Side-chain swaps in a nanobody against an acyl-CoA thioesterase

The target was an acyl-CoA thioesterase from Myxococcota: MFRYQRQVRFQEVDAAGLMFFPNFLVVCHEAMEDFFGELSGGYAGLIRGRGLGLPCVALESQFIAPLRHGDTFEVELSVSKLGSRSLQLSYRFVRGAELCATVHQTVVLTDLQRVVSAPMPEDVRELCARHLSPVGGAD

The starting nanobody, numbered sequentially rather than by an antibody scheme: QLQLVESGGGLVQAGGSMRLSCAASGTITLYVMGWHRQAPGKQRELVAKILATLTNYDDSVKGRFTISRDNTKNTVYLQMNSLKVEDTAVYYCAALHVDEDEWGYWGQGTQVTVSS

Folding the sequences together gives this model.
């Protein structure tokens, strides 16, 4: 399980002071980018250096409790399914012991110029395999 | 077993427009969806494909044809504008699972005839 910690920022909240729902997805991307930071060249190296993207083909979310301006929270990122050319990622937004949101995302490793799925490079597969947790694993 | 059924073909005058539809029997989210065509006496050729929001087109149709998908209806579309006689062919919908190398599912095709 990969952990990404940060605080809710003023620009991310609506008029009621609650994190506006699309910003949960932006935070998922931040966590995913840091997760791939272990790769040689990081996430940017995957895109710009190798020409491989991770377009999202499916997304499911549940919003359980609000996150408010100034809250510190953690995103628990795990790999719930590891395919030959696709990944399913699970994101759990937690504030202390409280689960605030879940996001389940399917991405496809894609040659961006040819618009074709690409075999997962060994370093990507090894990283994902170390964080494999089939049912969004409870700690 | 994914089943694909094309519709929307027929006769159209050169310069006209036509929209093809492909209804899938199941979820298409994890598939590259594509349209192929086969003109008389020619090999079947890929015309357009779509994965998520990414699209790719054969040069002969670029700027004239648009592929799109509606995953909630398990349906793929091909909007064909500025049609030419050369576009006359049987058009086939196809699906390629993202974890595979070859198009695994095909429709039976729909005839598009462009008259001058």
């Amino acid at each position: 399980m990969f952990r990404y910690q940060r605080q809710v920022r003023f620009q991310e909240v609506d008029a009621a002071g609650l994190m506006f729902f699309p910003n949960f997805l932006v935070v998922c991307h931040e966590a995913m980018e840091d997760f791939f930071g272990e790769l040689s060249g990081g996430y940017a190296g995957l895109i710009r250096g190798r020409g491989l993207g991770l377009p999202c083909v499916a997304l499911e979310s549940q919003f359980i409790a609000p996150l408010r301006h100034g809250d510190t929270f953690e995103v628990e990122l795990s790999v719930s399914k590891l395919g030959s050319r696709s990944l399913q990622l699970s994101y759990r937004f937690v504030r202390g012991a409280e689960l605030c949101a879940t996001v389940h995302q399917t991405v496809v490793l894609t040659d961006l110029q040819r618009v074709v799925s690409a075999p997962m490079p060994e370093d990507v597969r090894e990283l994902c395999a170390r964080h494999l947790s089939p049912v969004g694993g409870a700690d | 077993q994914l089943q694909l059924v094309e519709s929307g073909g027929g006769l159209v005058q050169a310069g006209g427009s036509m929209r093809l539809s492909c209804a899938a029997s199941g979820t298409i989210t994890l598939y590259v969806m594509g349209w192929h065509r086969q003109a008389p006496g020619k090999q079947r050729e890929l015309v357009a494909k779509i994965l998520a929001t990414l699209t790719n087109y054969d040069d002969s149709v670029k700027g004239r044809f648009t592929i799109s998908r509606d995953n909630t209806k398990n349906t793929v579309y091909l909007q064909m504008n500025s049609l030419k006689v050369e576009d006359t062919a049987v058009y086939y919908c196809a699906a390629l699972h993202v974890d595979e190398d070859e198009w695994g599912y095909w429709g039976q095709g729909t005839q598009v005839t462009v008259s001058s």

None of these binders was made or assayed, so every structure and binding effect here is a prediction.

Trial 1 swapped the binder's Asp99 to Glu in CDR3. The aspartate had hydrogen-bonded to the backbone of target Ser84, Arg85 and Ser86, and to both serine side chains. Predicted binding was greatly improved, and this design became the reference. Glu99 kept those bonds, gave up one from its own backbone to Ser84, and settled against target Gly83, Ser84 and Arg85. The extra methylene probably let the carboxylate sit more comfortably among the loop's hydrogen-bond donors.

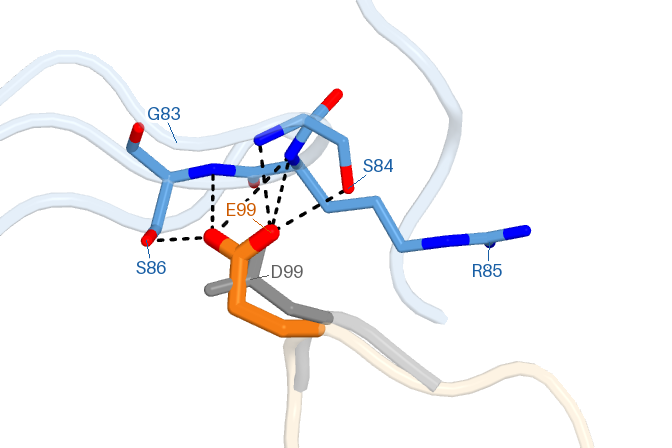
Asp99 to Glu, with the old side chain in gray, the new one in orange, and target Gly83, Ser84, Arg85 and Ser86 in blue. These views use one predicted model apiece and draw its polar contacts as dashes; the description keeps to bonds found in a majority of the models.

Trial 2 changed the neighbouring Glu100 to Asp, at a position that only grazed target Arg85 and Ser117. Predicted binding was essentially unchanged, and Glu100 stayed. The shorter acid made the same faint contacts, suggesting that reach mattered little here.

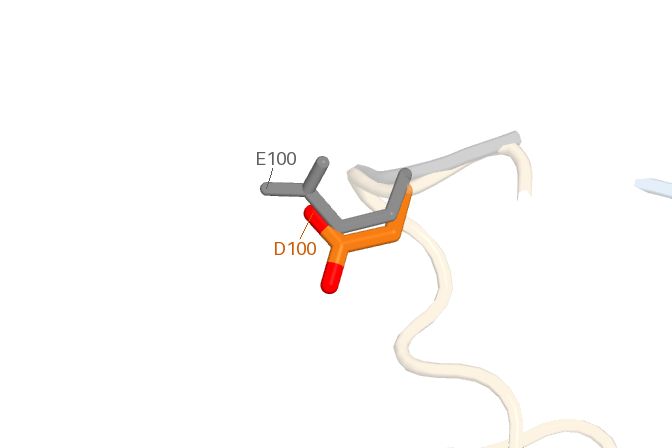
Glu100 to Asp, with no target residue near enough to be drawn.

Trial 3 took Val98 to Tyr in CDR3. The valine had rested on Val108 in a target strand while its backbone hydrogen-bonded to target Ser117. The swap reduced predicted binding and was dropped. Tyrosine preserved both interactions and also reached target Val57 and Ser86, so lost contacts did not explain the result. Its large ring may have been an awkward fit against the strands.

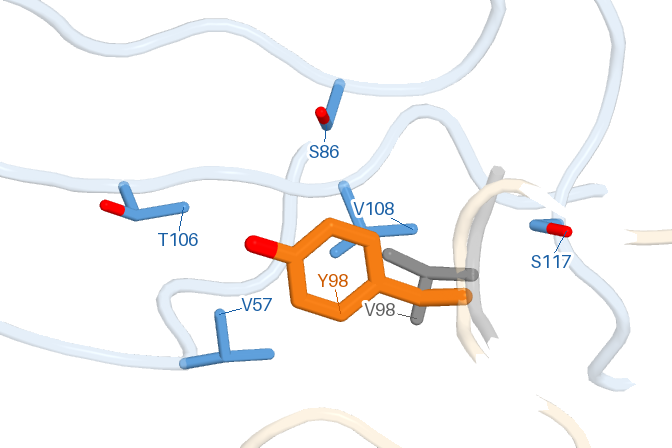
Val98 to Tyr, with target Val57, Ser86, Thr106, Val108 and Ser117.

In trial 4 the swap was Thr55 to Glu in CDR2, where the threonine brushed target Val115. With predicted binding about the same, the reference stood. Glutamate remained just as peripheral, and the binder's Glu99 lost its close packing with target Ser84 at no evident cost.

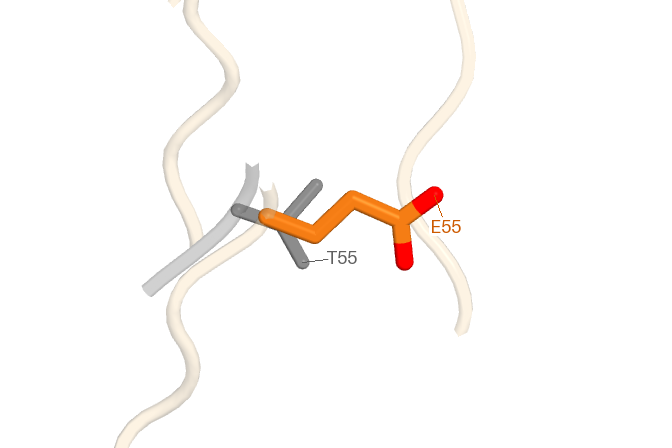
Thr55 to Glu, with no target residue within drawing distance.

Trial 5 changed Leu54 to Val in CDR2. The leucine had lain against target Pro55 and Val115. Predicted binding was sharply reduced, so leucine was retained. Valine still touched both residues, and the contacts alone did not account for so large a loss. Possibly the shorter, beta-branched side chain covered this nonpolar patch less completely.

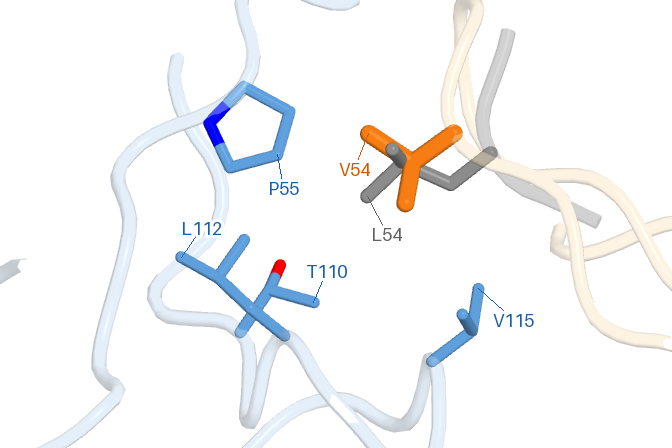
Leu54 to Val, with target Pro55, Thr110, Leu112 and Val115.

Trial 6 swapped Thr55 to Asp, again at the CDR2 position that skimmed target Val115. This left predicted binding effectively unchanged and was not carried forward. Aspartate, like glutamate, hardly met the target, which probably explained why a negative charge was tolerated.

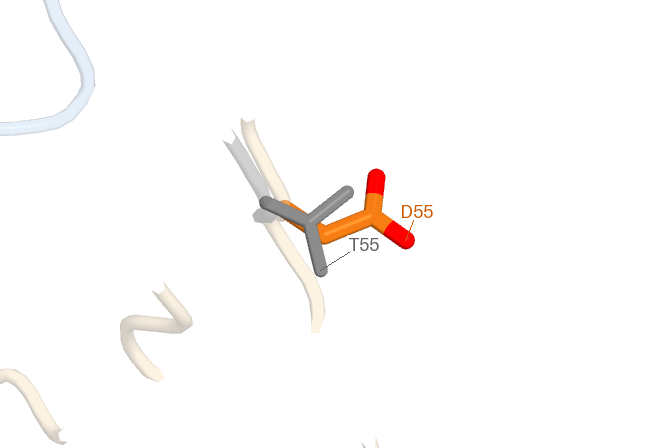
Thr55 to Asp, with no target residue close enough to appear.

Trial 7 took Lys49 to Arg in CDR2. The lysine had hydrogen-bonded to the backbone of target Arg114 and Val115 and leaned on Val115. There was no appreciable change in predicted binding, and lysine stayed. Arginine lost the packing but kept the hydrogen bonds, suggesting that either long, basic side chain could serve the backbone carbonyls of this loop.

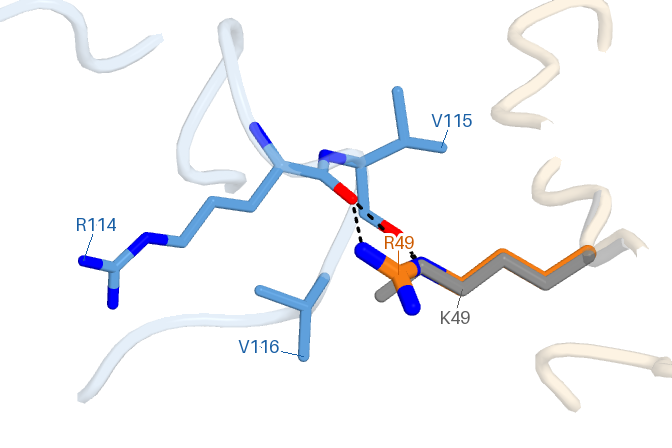
Lys49 to Arg, with target Arg114, Val115 and Val116.

Trial 8 combined Glu99 to Asn with Glu100 to Asp in CDR3. Glu99 had engaged the target from Gly83 to Ser86, whereas Glu100 lightly touched Arg85 and Ser117. The pair greatly reduced predicted binding and was discarded. Asn99 held only a hydrogen bond to target Ser84, Asp100 grazed only Ser117, and the binder's Asn56 gained a bond to the backbone of target Gln113. Since Glu100 to Asp had been neutral alone, the lost charge and reach at position 99 were the likely cause.

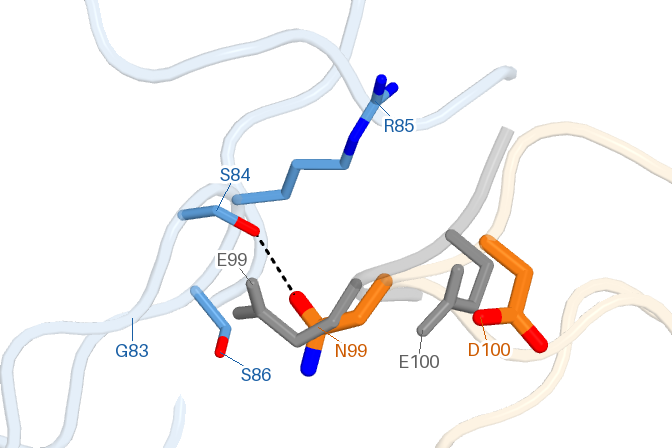
Glu99 to Asn and Glu100 to Asp, with target Gly83, Ser84, Arg85 and Ser86.

Trial 9 paired Thr29 to Ser in CDR1 with Leu96 to Thr in CDR3. Thr29 had just reached target Val57, and Leu96 had no lasting target contact. Predicted binding improved, and both swaps entered the reference. Neither new residue touched the target more than before, but the binder's Leu30 now met target Val57, and its Leu51 exchanged target Thr110 for Val116. The benefit may have come from a small resettling of the loops, though it could not be assigned to either swap.

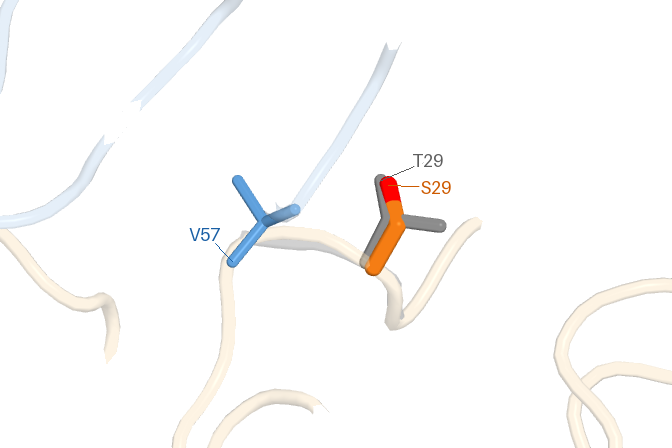
Thr29 to Ser, with target Val57.

Trial 10 changed Leu51 to Met in CDR2 and Val98 to Trp in CDR3. Both old residues had contacted target Val108, with Leu51 also against Val116 and the Val98 backbone bonded to Ser117. Predicted binding was severely reduced, and neither swap was kept. The binder could not be placed reliably, leaving no new contacts to interpret. Crowding by tryptophan would fit the earlier tyrosine result, but methionine may also have contributed.

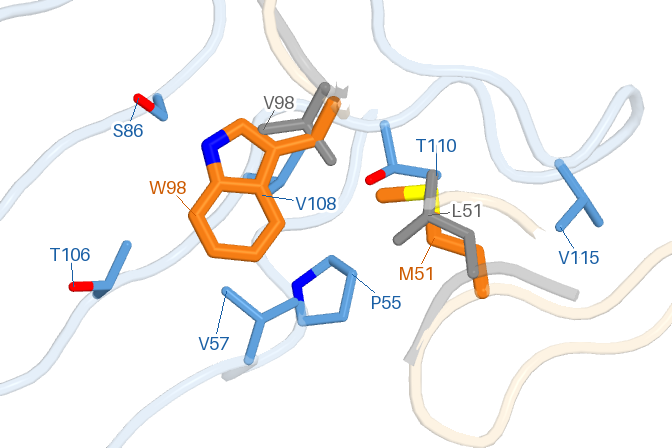
Leu51 to Met and Val98 to Trp, with target Pro55, Val57, Ser86, Thr106, Val108, Thr110 and Val115.

Trial 11 made two CDR2 swaps, Leu51 to Ile and Leu54 to Gly. In the reference, Leu51 sat against target Val108 and Val116, and Leu54 against Val115. A large reduction in predicted binding followed, and both leucines stayed. Ile51 touched target Val108 and Val115, while Gly54 scarcely reached Val115. Elsewhere, the binder's Ala52 met target Pro55, and its Glu99 lost packing with Ser84. Removing the side chain at 54 was a plausible cause, given the cost of shortening it in trial 5, but the swaps were not separated.

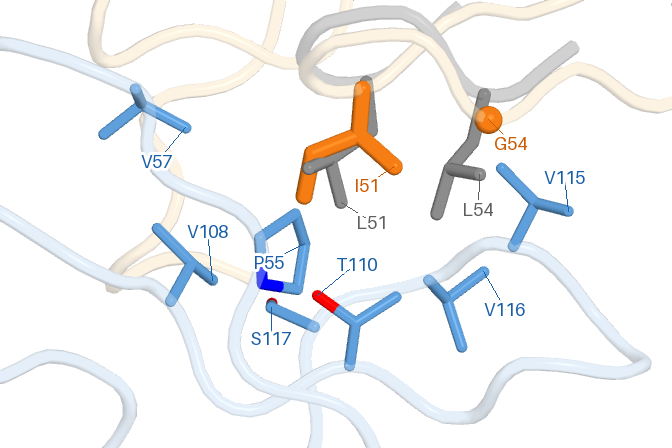
Leu51 to Ile and Leu54 to Gly, with target Pro55, Val57, Val108, Thr110, Val115, Val116 and Ser117.

Trial 12 combined Val32 to Ile in CDR1 with Thr96 to Val in CDR3. Neither old residue had touched the target consistently. Together the swaps improved predicted binding, and the design became the reference. Ile32 reached target Val116, the binder's Leu51 gained contact with target Pro55, and Val96 stayed out of steady contact. The added carbon at 32 may have extended the nonpolar interface, although an indirect effect of Val96 could not be excluded.

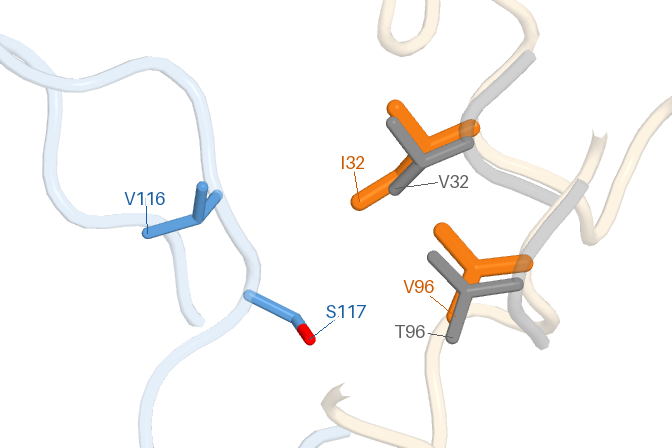
Val32 to Ile and Thr96 to Val, with target Val116 and Ser117.

Trial 13 took Asn56 to Tyr in CDR2 and Gly104 to Thr in CDR3. Asn56 had rested against target Val115, and Gly104 had no persistent partner on the target. Predicted binding stayed about level, so the reference was kept. Tyr56 met the same valine and Thr104 found no contact, so the added bulk apparently had little to engage.

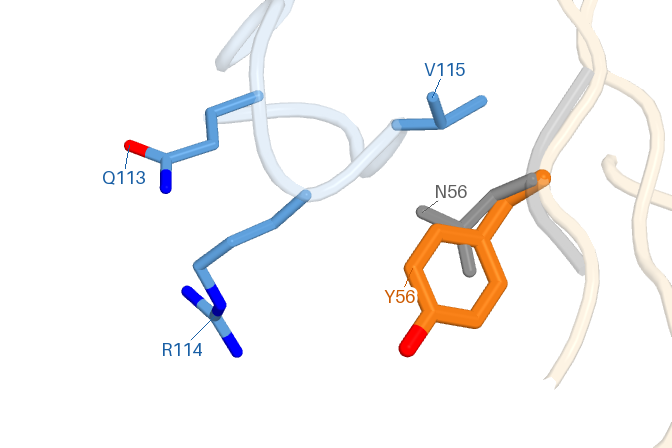
Asn56 to Tyr, with target Gln113, Arg114 and Val115.

Trial 14 swapped Leu51 to Thr, at the CDR2 position that now lay against target Pro55 and Val116. Predicted binding was greatly reduced, and the swap was rejected. No dependable bound arrangement emerged. Threonine is shorter and more polar than leucine and probably could not fill this hydrophobic site. The methionine and isoleucine variants hinted that shape might matter too, but both had carried another swap.

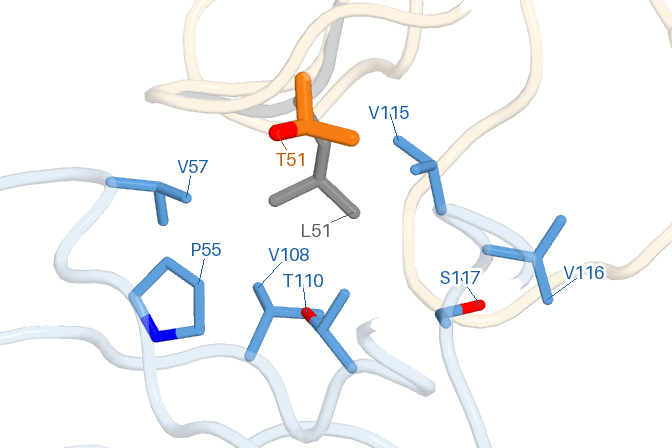
Leu51 to Thr, with target Pro55, Val57, Val108, Thr110, Val115, Val116 and Ser117.

Trial 15 changed Leu51 to Gly and Leu54 to Asp. These CDR2 leucines had shared target Pro55, with Leu51 also on Val116 and Leu54 on Val115. The result was a steep reduction in predicted binding, and the reference held. The modelled complex was too uncertain to show contacts. Removing one side chain and putting a charge beside nonpolar residues likely undid the hydrophobic patch, in line with the single swaps at both positions.

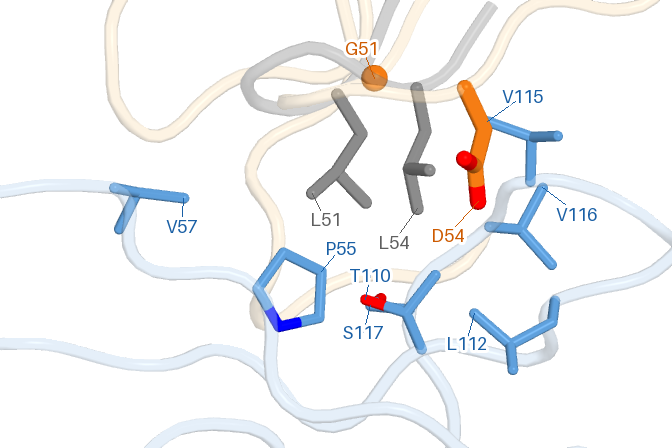
Leu51 to Gly and Leu54 to Asp, with target Pro55, Val57, Thr110, Leu112, Val115, Val116 and Ser117.

Trial 16 paired Lys49 to Tyr in CDR2 with Val98 to Met in CDR3. Lys49 had bonded to the backbone of target Arg114 and Val115, and Val98 had contacted target Val108 and Ser117. Predicted binding was heavily reduced, and both swaps were set aside. The binder's position on the target was left unresolved. Tyrosine may have failed to replace the lysine's hydrogen bonds, or methionine may have been too long for the valine's site, or both.

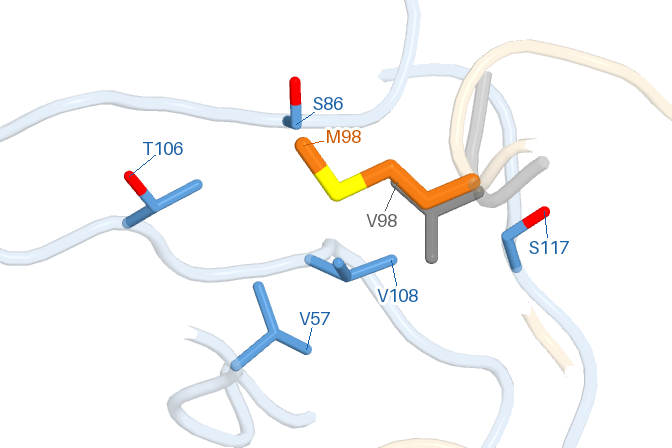
Val98 to Met, with target Val57, Ser86, Thr106, Val108 and Ser117.

In trial 17 the swap was Lys49 to Leu, replacing the CDR2 side chain that lay along target Val115 and bonded to the Arg114 and Val115 backbone. Predicted binding was reduced, and lysine remained. Leucine still touched Val115 but could not make those hydrogen bonds. The binder's Leu51 gained contact with Val115 and its Asn56 bonded to the Arg114 backbone, evidently without making up the loss. Together with the arginine result, this suggested that a charged donor mattered more than packing at 49.

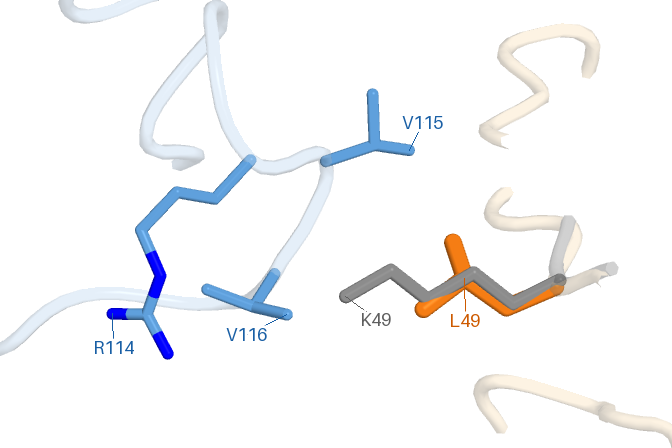
Lys49 to Leu, with target Arg114, Val115 and Val116.

Trial 18 combined Ser29 to Glu in CDR1 with Val98 to Ile in CDR3. Ser29 had brushed target Val57, while Val98 sat on target Val108 and bonded through its backbone to Ser117. Predicted binding was practically unchanged, and neither swap was adopted. Glu29 touched target Ala58, and Ile98 kept the valine's interactions while adding target Ser86. A compact, beta-branched residue seemed acceptable at 98, unless the two swaps had offset each other.

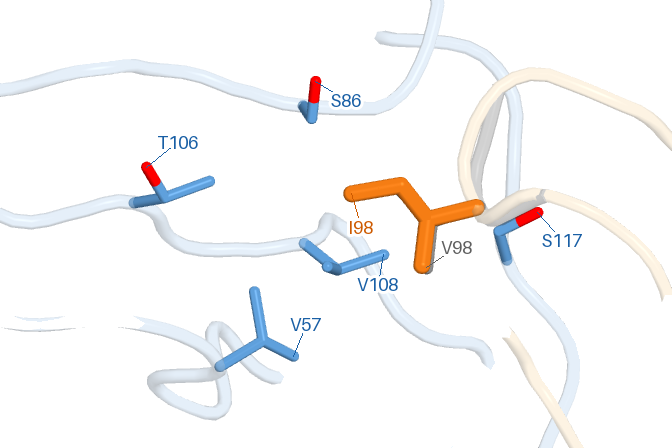
Val98 to Ile, with target Val57, Ser86, Thr106, Val108 and Ser117.

The best design overall was the reference from trial 12, with predicted binding greatly improved over the start and a confidently modelled interface. Its net changes were Thr29 to Ser, Val32 to Ile, Leu96 to Val and Asp99 to Glu.

Its sequence: QLQLVESGGGLVQAGGSMRLSCAASGTISLYIMGWHRQAPGKQRELVAKILATLTNYDDSVKGRFTISRDNTKNTVYLQMNSLKVEDTAVYYCAAVHVEEDEWGYWGQGTQVTVSS

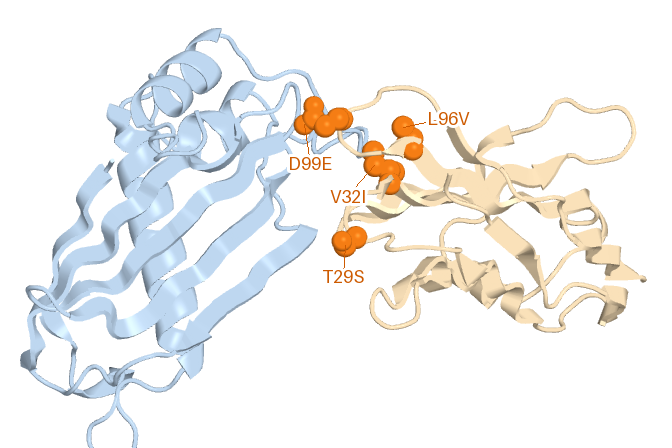
The whole final complex, with the target in pale blue, the binder in pale orange and the side chains that differ from the start as orange spheres.

Against this target, the predictions favored a hydrophobic patch supported by polar anchors. The patch called for leucine at binder positions 51 and 54, covering target Pro55, Val115 and Val116, and a compact branched residue at 98, valine or perhaps isoleucine, on target Val108. In the best design, Leu30 and Ile32 added nonpolar contact with target Val57 and Val116. The preferred anchors were glutamate at binder position 99, hydrogen-bonded along target Ser84 to Ser86, and lysine or arginine at 49, bonded to the backbone of target Arg114 and Val115. The binder's Asp101 also formed a salt bridge with target Arg85, though it was never varied.

The predictions disfavored smaller or more polar residues at binder positions 51 and 54, aromatic bulk at 98, a shorter side chain at 99, whether acidic or neutral, and loss of the basic donor at 49. Positions 55, 56, 100 and 104 accepted the swaps tried without benefit. Touching more of the target did not by itself improve predicted binding, and the length and shape of each side chain appeared to count for more.